# Antibody design against an ArsR family transcriptional regulator

Target sequence: MKIIKSVDIFKALADENRLRIISLLLTKELCVCEIEASLEMSQSNVSRHLTKLKTSGIVDSRKDSQWVYYKISENFRDNNMELINYLIATFRNESLLIDDIARLQKLDSREFICK

Starting antibody Fv, numbered sequentially along each chain: VH: QVQLVQSGAEVKKPGASVKVSCKASGYSYTLQNISWVRQAPGQGLEWMGVIPYVGVTNYAQKLQGRVTMTTDTSTSTAYMELRSLRSDDTAVYYCARIESSGMDVWGQGTTVTVSS VL: DIQMTQSPSSLSASVGDRVTITCRASEDIYSYLSWYQQKPGKAPKLLIYAVRSLQTGVPSRFSGSGSGTDFTLTISSLQPEDFATYYCQQDRIGTTFGQGTKLEIK

Predicted structure:
Amino acid sequence: MKIIKSVDIFKALADENRLRIISLLLTKELCVCEIEASLEMSQSNVSRHLTKLKTSGIVDSRKDSQWVYYKISENFRDNNMELINYLIATFRNESLLIDDIARLQKLDSREFICK
Amino acid sequence: QVQLVQSGAEVKKPGASVKVSCKASGYSYTLQNISWVRQAPGQGLEWMGVIPYVGVTNYAQKLQGRVTMTTDTSTSTAYMELRSLRSDDTAVYYCARIESSGMDVWGQGTTVTVSS
Amino acid sequence: DIQMTQSPSSLSASVGDRVTITCRASEDIYSYLSWYQQKPGKAPKLLIYAVRSLQTGVPSRFSGSGSGTDFTLTISSLQPEDFATYYCQQDRIGTTFGQGTKLEIK
């Protein structure tokens, strides 16, 4: 019936693409189109992973105008500080994640427009 | 809660360098996403740059080449070094944490005075 | 770089007044806009992030609105502690603050 809450968290974290999404969102709240562009992933693939992260309580979403934004859940961050610190320490050494963030930083130029 | 405590006031001569520290304390996790903002006397806020938790530090174009921002994760301390100081660098320097899309925690500020 | 222009640069108002401060971006900044309050001798305080999301501990008389390039901070019933300087801030491309709006007692 009810399972240990941390199992859902670890299952959500046990995926390369979901860790890539989390890595981006640890920098700031992002529009879904920026996540798609930074990871070079299809809308449907990103959406599926964001839904999994949201239902596990790791991320929250909001709509504003025509855009959907995601961020690390404040509740998750407050209740899982040691886990987040572990992820941050681990992510700093992962070339895949460093590359993802480099692509995100390039989107800050005028070359990228959400649409 | 998280606090950012900055190093004390500094008086410098033109041409010198200054290095301001910003230590996280409280229920802190590893320092992440630290921005630096300065404010000259009677003036508005001026963004200097941001250190993301991973990736390339992003500096304000005006300060490129004169500023270096670093972190020491073992001590939860961020640093901002400004070189080749000029009198118009006289300001209060703030560090701030970015969480999601806002600077939600600010240091108390460090006054740097550059005078001959 | 994205310029942020606040209007007005200063205003005088009385306790109980409804106050509106505007912020215009030189290009679309989506929802990447925040508002800060600063009192003399103190660090800025985050009021609103993501255009309209109220930071924890900020009174509900503060509200944010807008989209794209035009944004508004509203104080519905001004209190004595609200006399301060207010800044908008974008973080779509780098970070830029508005020049500030000083709110003074009339």
């Amino acid at each position: 019936m009810k399972i240990i809450k941390s199992v859902d968290i670890f299952k959500a974290l046990a995926d390369e693409n979901r860790l890539r999404i989390i890595s981006l969102l640890l920098t700031k709240e992002l529009c879904v189109c920026e996540i798609e562009a930074s990871l070079e992933m299809s809308q449907s693939n990103v959406s599926r992973h964001l839904t999994k992260l949201k239902t596990s309580g790791i991320v929250d979403s909001r709509k504003d105008s025509q855009w959907v934004y995601y961020k690390i859940s404040e509740n998750f961050r407050d209740n899982n500080m040691e886990l987040i610190n572990y992820l941050i320490a681990t992510f700093r050494n992962e070339s895949l994640l460093i590359d993802d963030i480099a692509r995100l930083q390039k989107l800050d130029s005028r070359e990228f427009i959400c649409k | 809660q998280v606090q950012l405590v900055q190093s004390g006031a500094e008086v410098k001569k033109p041409g010198a360098s200054v290095k301001v520290s910003c230590k996280a304390s409280g229920y802190s996790y590893t320092l992440q996403n630290i921005s630096w903002v300065r404010q000259a006397p009677g003036q508005g806020l001026e963004w200097m740059g941001v250190i993301p938790y991973v990736g390339v530090t992003n500096y304000a174009q005006k300060l490129q080449g004169r500023v270096t921002m670093t972190t020491d994760t073992s001590t939860s301390t961020a640093y901002m070094e400004l070189r080749s100081l000029r009198s118009d660098d006289t300001a209060v320097y703030y560090c701030a944490r970015i969480e999601s899309s806002g600077m939600d925690v600010w240091g108390q500020g460090t006054t740097v005075t550059v005078s001959s | 770089d994205i310029q942020m222009t606040q209007s007005p640069s200063s205003l005088s108002a009385s306790v109980g007044d409804r106050v509106t401060i505007t912020c215009r971006a030189s290009e679309d900044i989506y929802s990447y806009l925040s508002w800060y309050q600063q009192k003399p001798g103190k660090a800025p305080k985050l009021l609103i992030y993501a255009v309209r999301s109220l930071q924890t501990g900020v009174p509900s008389r503060f509200s944010g609105s807008g989209s794209g390039t035009d944004f508004t901070l509203t104080i519905s019933s001004l209190q004595p502690e609200d006399f301060a300087t207010y800044y908008c801030q974008q973080d779509r491309i780098g970070t830029t603050f508005g020049q500030g709006t000083k709110l003074e007692i009339k």

All structures and binding effects described here are computed, not measured.

## The CDR-H3 and CDR-L3 loops

Problem: What does heavy-chain S100D do in CDR-H3?

Solution: It is predicted to impair binding. Ser100 forms a backbone-to-backbone hydrogen bond with target Glu29 and rests against target Lys71. The mutant yields no reliable model of the complex. A second acid beside heavy-chain Glu99 may be too much negative charge for this site.

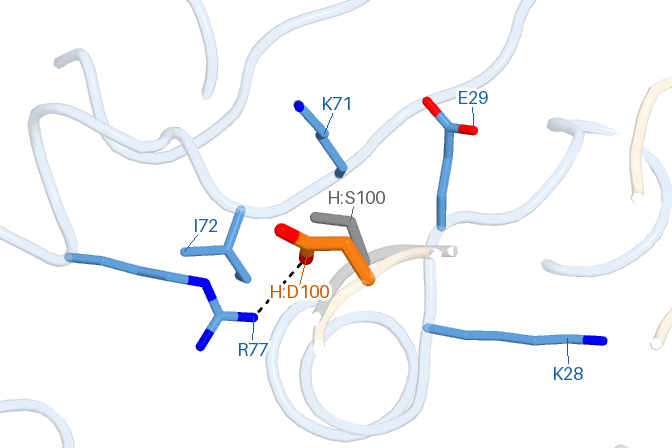
Heavy-chain S100D near target Glu29 and Lys71, with the old side chain gray, the new one orange and target residues blue. Throughout, dashed lines are the polar contacts of just the one model drawn; some don't hold up in repeat predictions, and the text doesn't count them.

Problem: How does light-chain R92E, in CDR-L3, fare?

Solution: This mutant is far inferior by the score. Arg92 donates a hydrogen bond to the backbone of target Phe112. Glutamate cannot do so and brings negative charge toward an acidic stretch of the target. Repulsion is plausible, but the mutant's placement is too uncertain to confirm it.

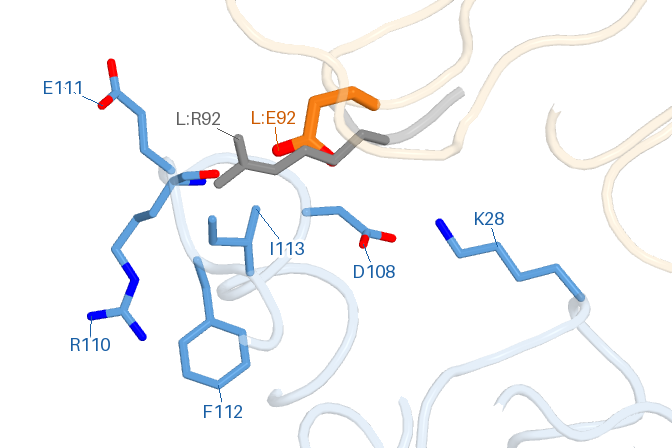
Light-chain R92E with target Asp108, Glu111 and Phe112.

Problem: What about light-chain R92Y at the same position?

Solution: It is computed to be strongly unfavorable, and no dependable bound arrangement emerges. Tyrosine is neutral, so repulsion cannot explain both results. Both replacements remove a flexible, positive side chain, which this site may need.

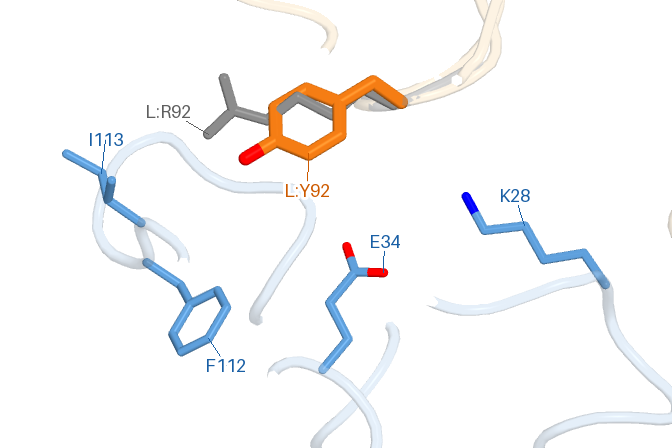
Light-chain R92Y, overlaid on the parent complex, with target Lys28, Phe112 and Ile113.

Problem: What follows from heavy-chain E99R in CDR-H3?

Solution: The replacement is predicted to improve binding. Glu99 makes a salt bridge with target Arg77. Arg99 instead pairs with target Glu74 and Asp78, while still lying against Arg77 and hydrogen-bonding to it through the backbone. Two acidic partners apparently outweigh the nearby like charge. This mutant becomes the parent sequence.

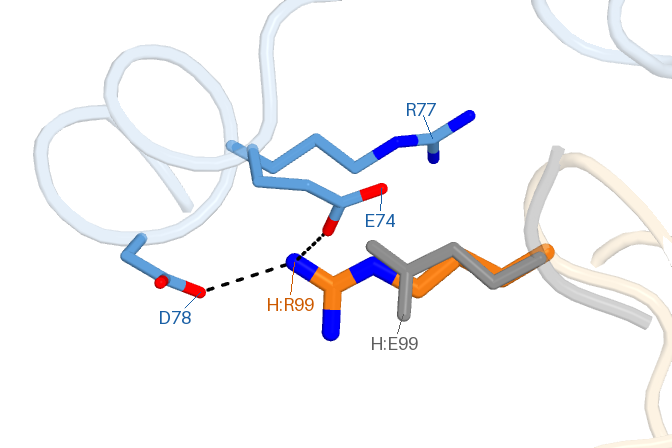
Heavy-chain E99R with target Glu74, Arg77 and Asp78.

## The light-chain contact surface

Problem: What is the effect of light-chain Y32V in CDR-L1?

Solution: Predicted binding is severely impaired. Tyr32 hydrogen-bonds to target Glu34 and the backbone of target Cys31, and it packs against target Glu34 and Tyr69. Valine has neither the reach nor the hydroxyl for these contacts, which probably explains why the mutant cannot be placed reliably.

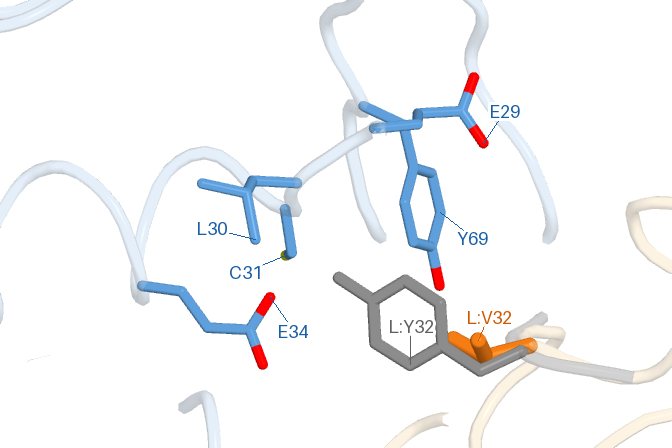
Light-chain Y32V, overlaid on the parent complex, with target Cys31, Glu34 and Tyr69.

Problem: How does light-chain I93Y, in CDR-L3, compare with the parent sequence?

Solution: The two are about level by the score. Ile93 touches target Asp108. Tyrosine keeps that contact, reaches target Ser109 and hydrogen-bonds to its backbone. The added contacts bring no clear benefit, and Ile93 stays.

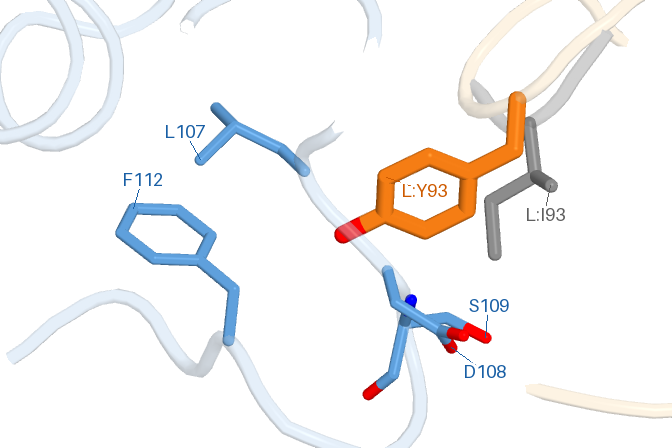
Light-chain I93Y with target Asp108 and Ser109.

## The tip of CDR-H3

Problem: What does heavy-chain S100D do now that its neighbor is Arg99?

Solution: It is computed to be roughly neutral. In this parent, Ser100 also hydrogen-bonds to target Glu74. Asp100 keeps the contacts with target Glu29 and Lys71 and gains a salt bridge to target Arg77, but puts a like charge beside Glu74. Heavy-chain Arg99 loses its backbone bond to Arg77, and heavy-chain Tyr53 loses contact with target Ile101.

Gains and losses seem to cancel, so Ser100 stays. The contrast with the earlier S100D mutant suggests that the neighboring charge affects whether an acid is tolerated.

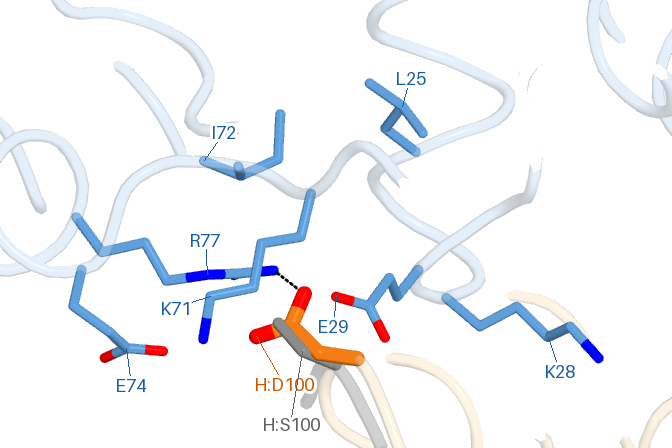
Heavy-chain S100D with target Glu29, Lys71, Glu74 and Arg77.

Problem: How does the adjacent replacement, heavy-chain S101K, turn out?

Solution: By the score, it is markedly inferior. Ser101 only grazes target Glu29. Lysine might seem a natural partner for that acid, yet the mutant gives no trustworthy complex. The contacts do not explain this, though lysine may simply lack room.

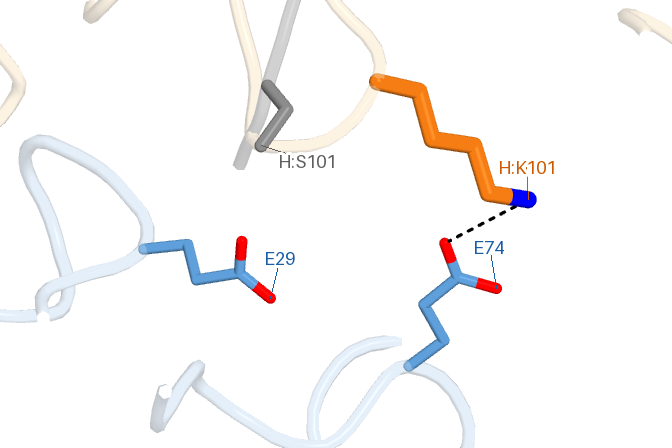
Heavy-chain S101K with target Glu29 and Glu74.

## The CDR-L1 and CDR-H1 loops

Problem: What happens with light-chain Y30P in CDR-L1?

Solution: The computed effect is unfavorable. Tyr30 lies against target Cys114 and hydrogen-bonds to its backbone. Proline gives up both interactions and touches target Trp67 instead, which appears to be a poor exchange.

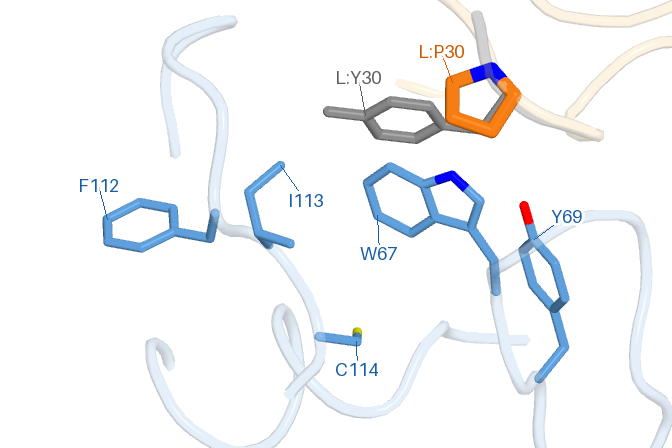
Light-chain Y30P with target Trp67 and Cys114.

Problem: What does light-chain S31R do one position along?

Solution: It is predicted to impair binding greatly. Ser31 hydrogen-bonds to target Asp64 and, through its backbone, to target Tyr69, against which it also packs. Arginine could in principle pair with Asp64, but the mutant has no credible bound model. The site probably accommodates only a small side chain.

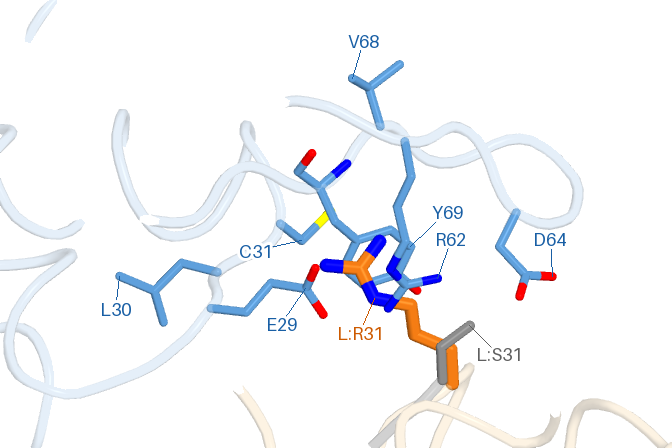
Light-chain S31R, overlaid on the parent complex, with target Arg62, Asp64 and Tyr69.

Problem: What is the result of heavy-chain S28G in CDR-H1?

Solution: This mutant is superior by the score. Ser28 hydrogen-bonds to target Asn85. Gly28 does so through its backbone, and heavy-chain Thr30 gains a hydrogen bond to the same residue. Glycine's flexibility may let the loop settle against the target helix. The new parent sequence carries heavy-chain S28G/E99R.

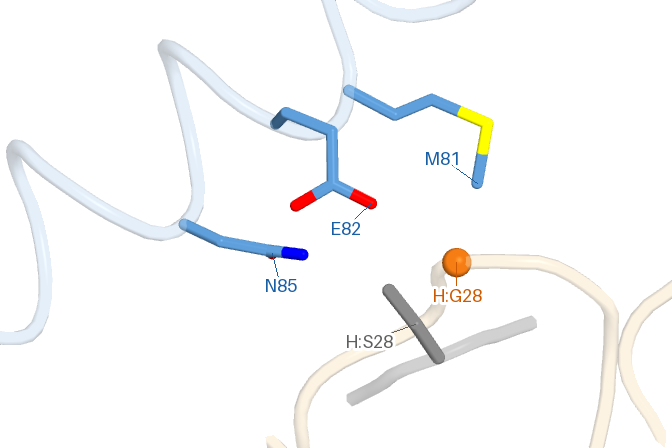
Heavy-chain S28G with target Met81, Glu82 and Asn85.

Problem: Back in CDR-L1, how does light-chain Y30R perform?

Solution: Binding is predicted to be impaired. Arg30 trades tyrosine's contacts with target Cys114 for a salt bridge to target Glu34. Light-chain Glu27 and Tyr49 gain bonds to target Arg110 and Lys71, respectively. However, heavy-chain Ser100 and Ser101 and light-chain Ser31 lose hydrogen bonds to target Glu74, Glu29 and Tyr69, respectively.

Both proline and arginine abandon Cys114, suggesting that this contact matters. Tyr30 stays.

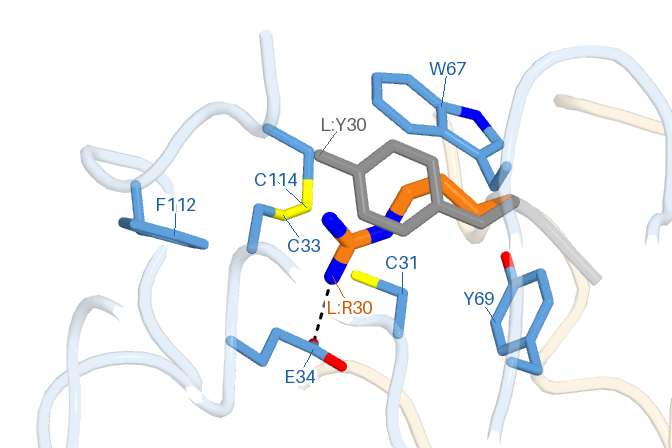
Light-chain Y30R with target Glu34 and Cys114.

## Loops facing the target's C-terminal region

Problem: What does heavy-chain P52L change in CDR-H2?

Solution: It is computed to be favorable. Pro52 scarcely reaches target Gln105, whereas leucine packs against both Gln105 and target Thr27, probably filling spare space.

Other contacts shift too. Heavy-chain Val56 meets target Ile101, heavy-chain Asn58 hydrogen-bonds to Gln105, and light-chain Asp91 forms a salt bridge with target Lys28. Heavy-chain Tyr53 loses one hydrogen bond to target Ser23, and Val56 loses its backbone bond to Gln105. The parent sequence now carries heavy-chain S28G/P52L/E99R.

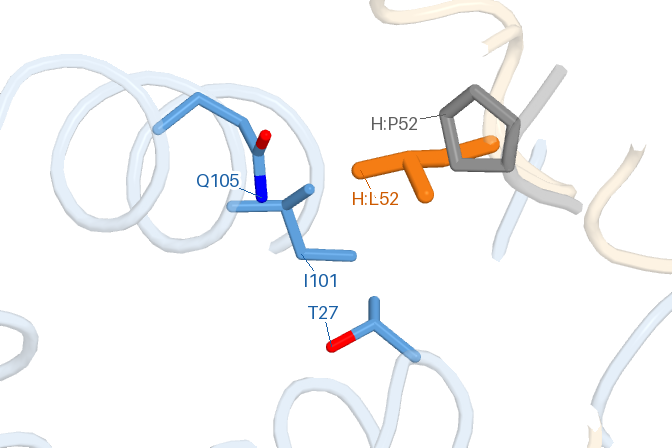
Heavy-chain P52L with target Thr27, Ile101 and Gln105.

Problem: How does heavy-chain T30L, in CDR-H1, affect the design?

Solution: Predicted binding is essentially unchanged. Leucine keeps threonine's packing against target Asn85 but loses the hydrogen bond. That bond appears dispensable, so it may not be the source of the S28G gain. Thr30 is retained.

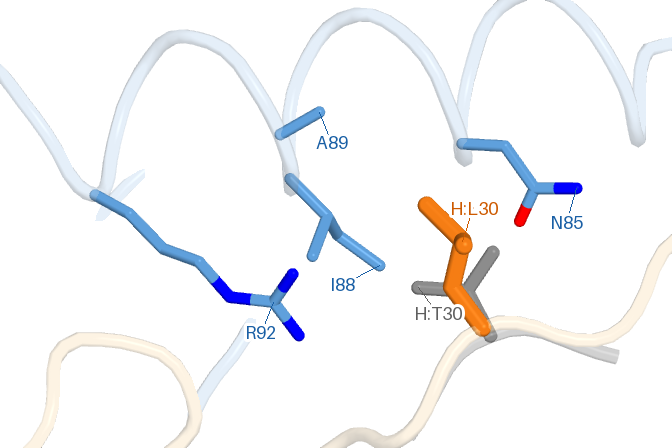
Heavy-chain T30L with target Asn85 and Ile88.

Problem: What comes of light-chain R92K in CDR-L3?

Solution: It is comparable to the parent sequence by the score. Arg92 now rests against target Ser109 and Phe112, and lysine keeps only the Phe112 contact. Set beside glutamate and tyrosine, which were tried in an earlier parent, this suggests a preference for a flexible, positive side chain. Arg92 remains.

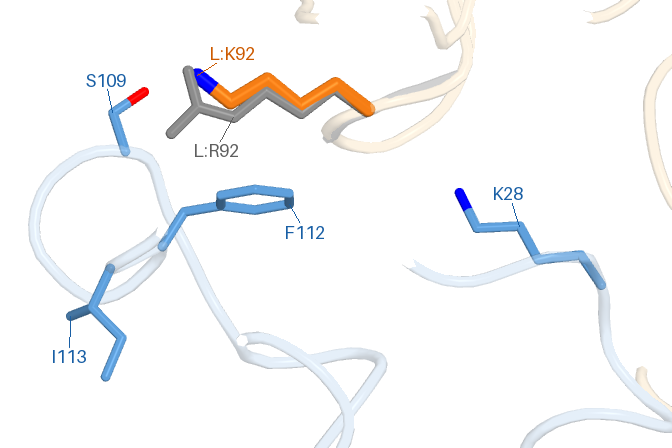
Light-chain R92K with target Ser109 and Phe112.

## What the target asks of a binder

The best design carries heavy-chain S28G/P52L/E99R. It is far superior to the starting antibody by the score, and its interface is modelled with confidence.

Final sequence: VH: QVQLVQSGAEVKKPGASVKVSCKASGYGYTLQNISWVRQAPGQGLEWMGVILYVGVTNYAQKLQGRVTMTTDTSTSTAYMELRSLRSDDTAVYYCARIRSSGMDVWGQGTTVTVSS VL: DIQMTQSPSSLSASVGDRVTITCRASEDIYSYLSWYQQKPGKAPKLLIYAVRSLQTGVPSRFSGSGSGTDFTLTISSLQPEDFATYYCQQDRIGTTFGQGTKLEIK

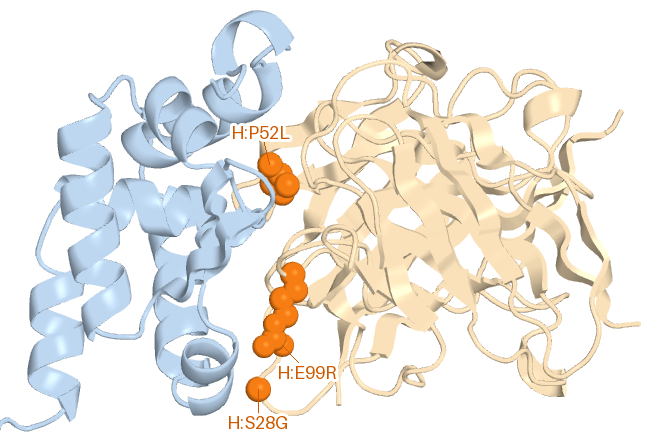
The final complex, with the target pale blue, the antibody pale orange and the side chains that differ from the start shown as orange spheres.

On the heavy chain, the predictions favor arginine at 99 facing target Glu74 and Asp78, leucine at 52 against target Thr27 and Gln105, and glycine at 28 beside target Asn85. Small serines suit positions 100 and 101. Heavy-chain Tyr53 packs broadly against target Leu26, Ile88, Phe91 and Ile101, although no replacement tests its importance.

On the light chain, they favor tyrosines at 30 and 32, reaching target Cys114 and Glu34, a small polar residue at 31 by target Asp64 and Tyr69, and arginine or lysine at 92 beside target Phe112. Light-chain 93 and heavy-chain 30 appear more permissive.

The predictions argue against replacing those light-chain tyrosines, removing the positive charge at light-chain 92, or placing acids at both heavy-chain 99 and 100. They also disfavor long basic side chains at light-chain 31 and heavy-chain 101, even with a target acid nearby.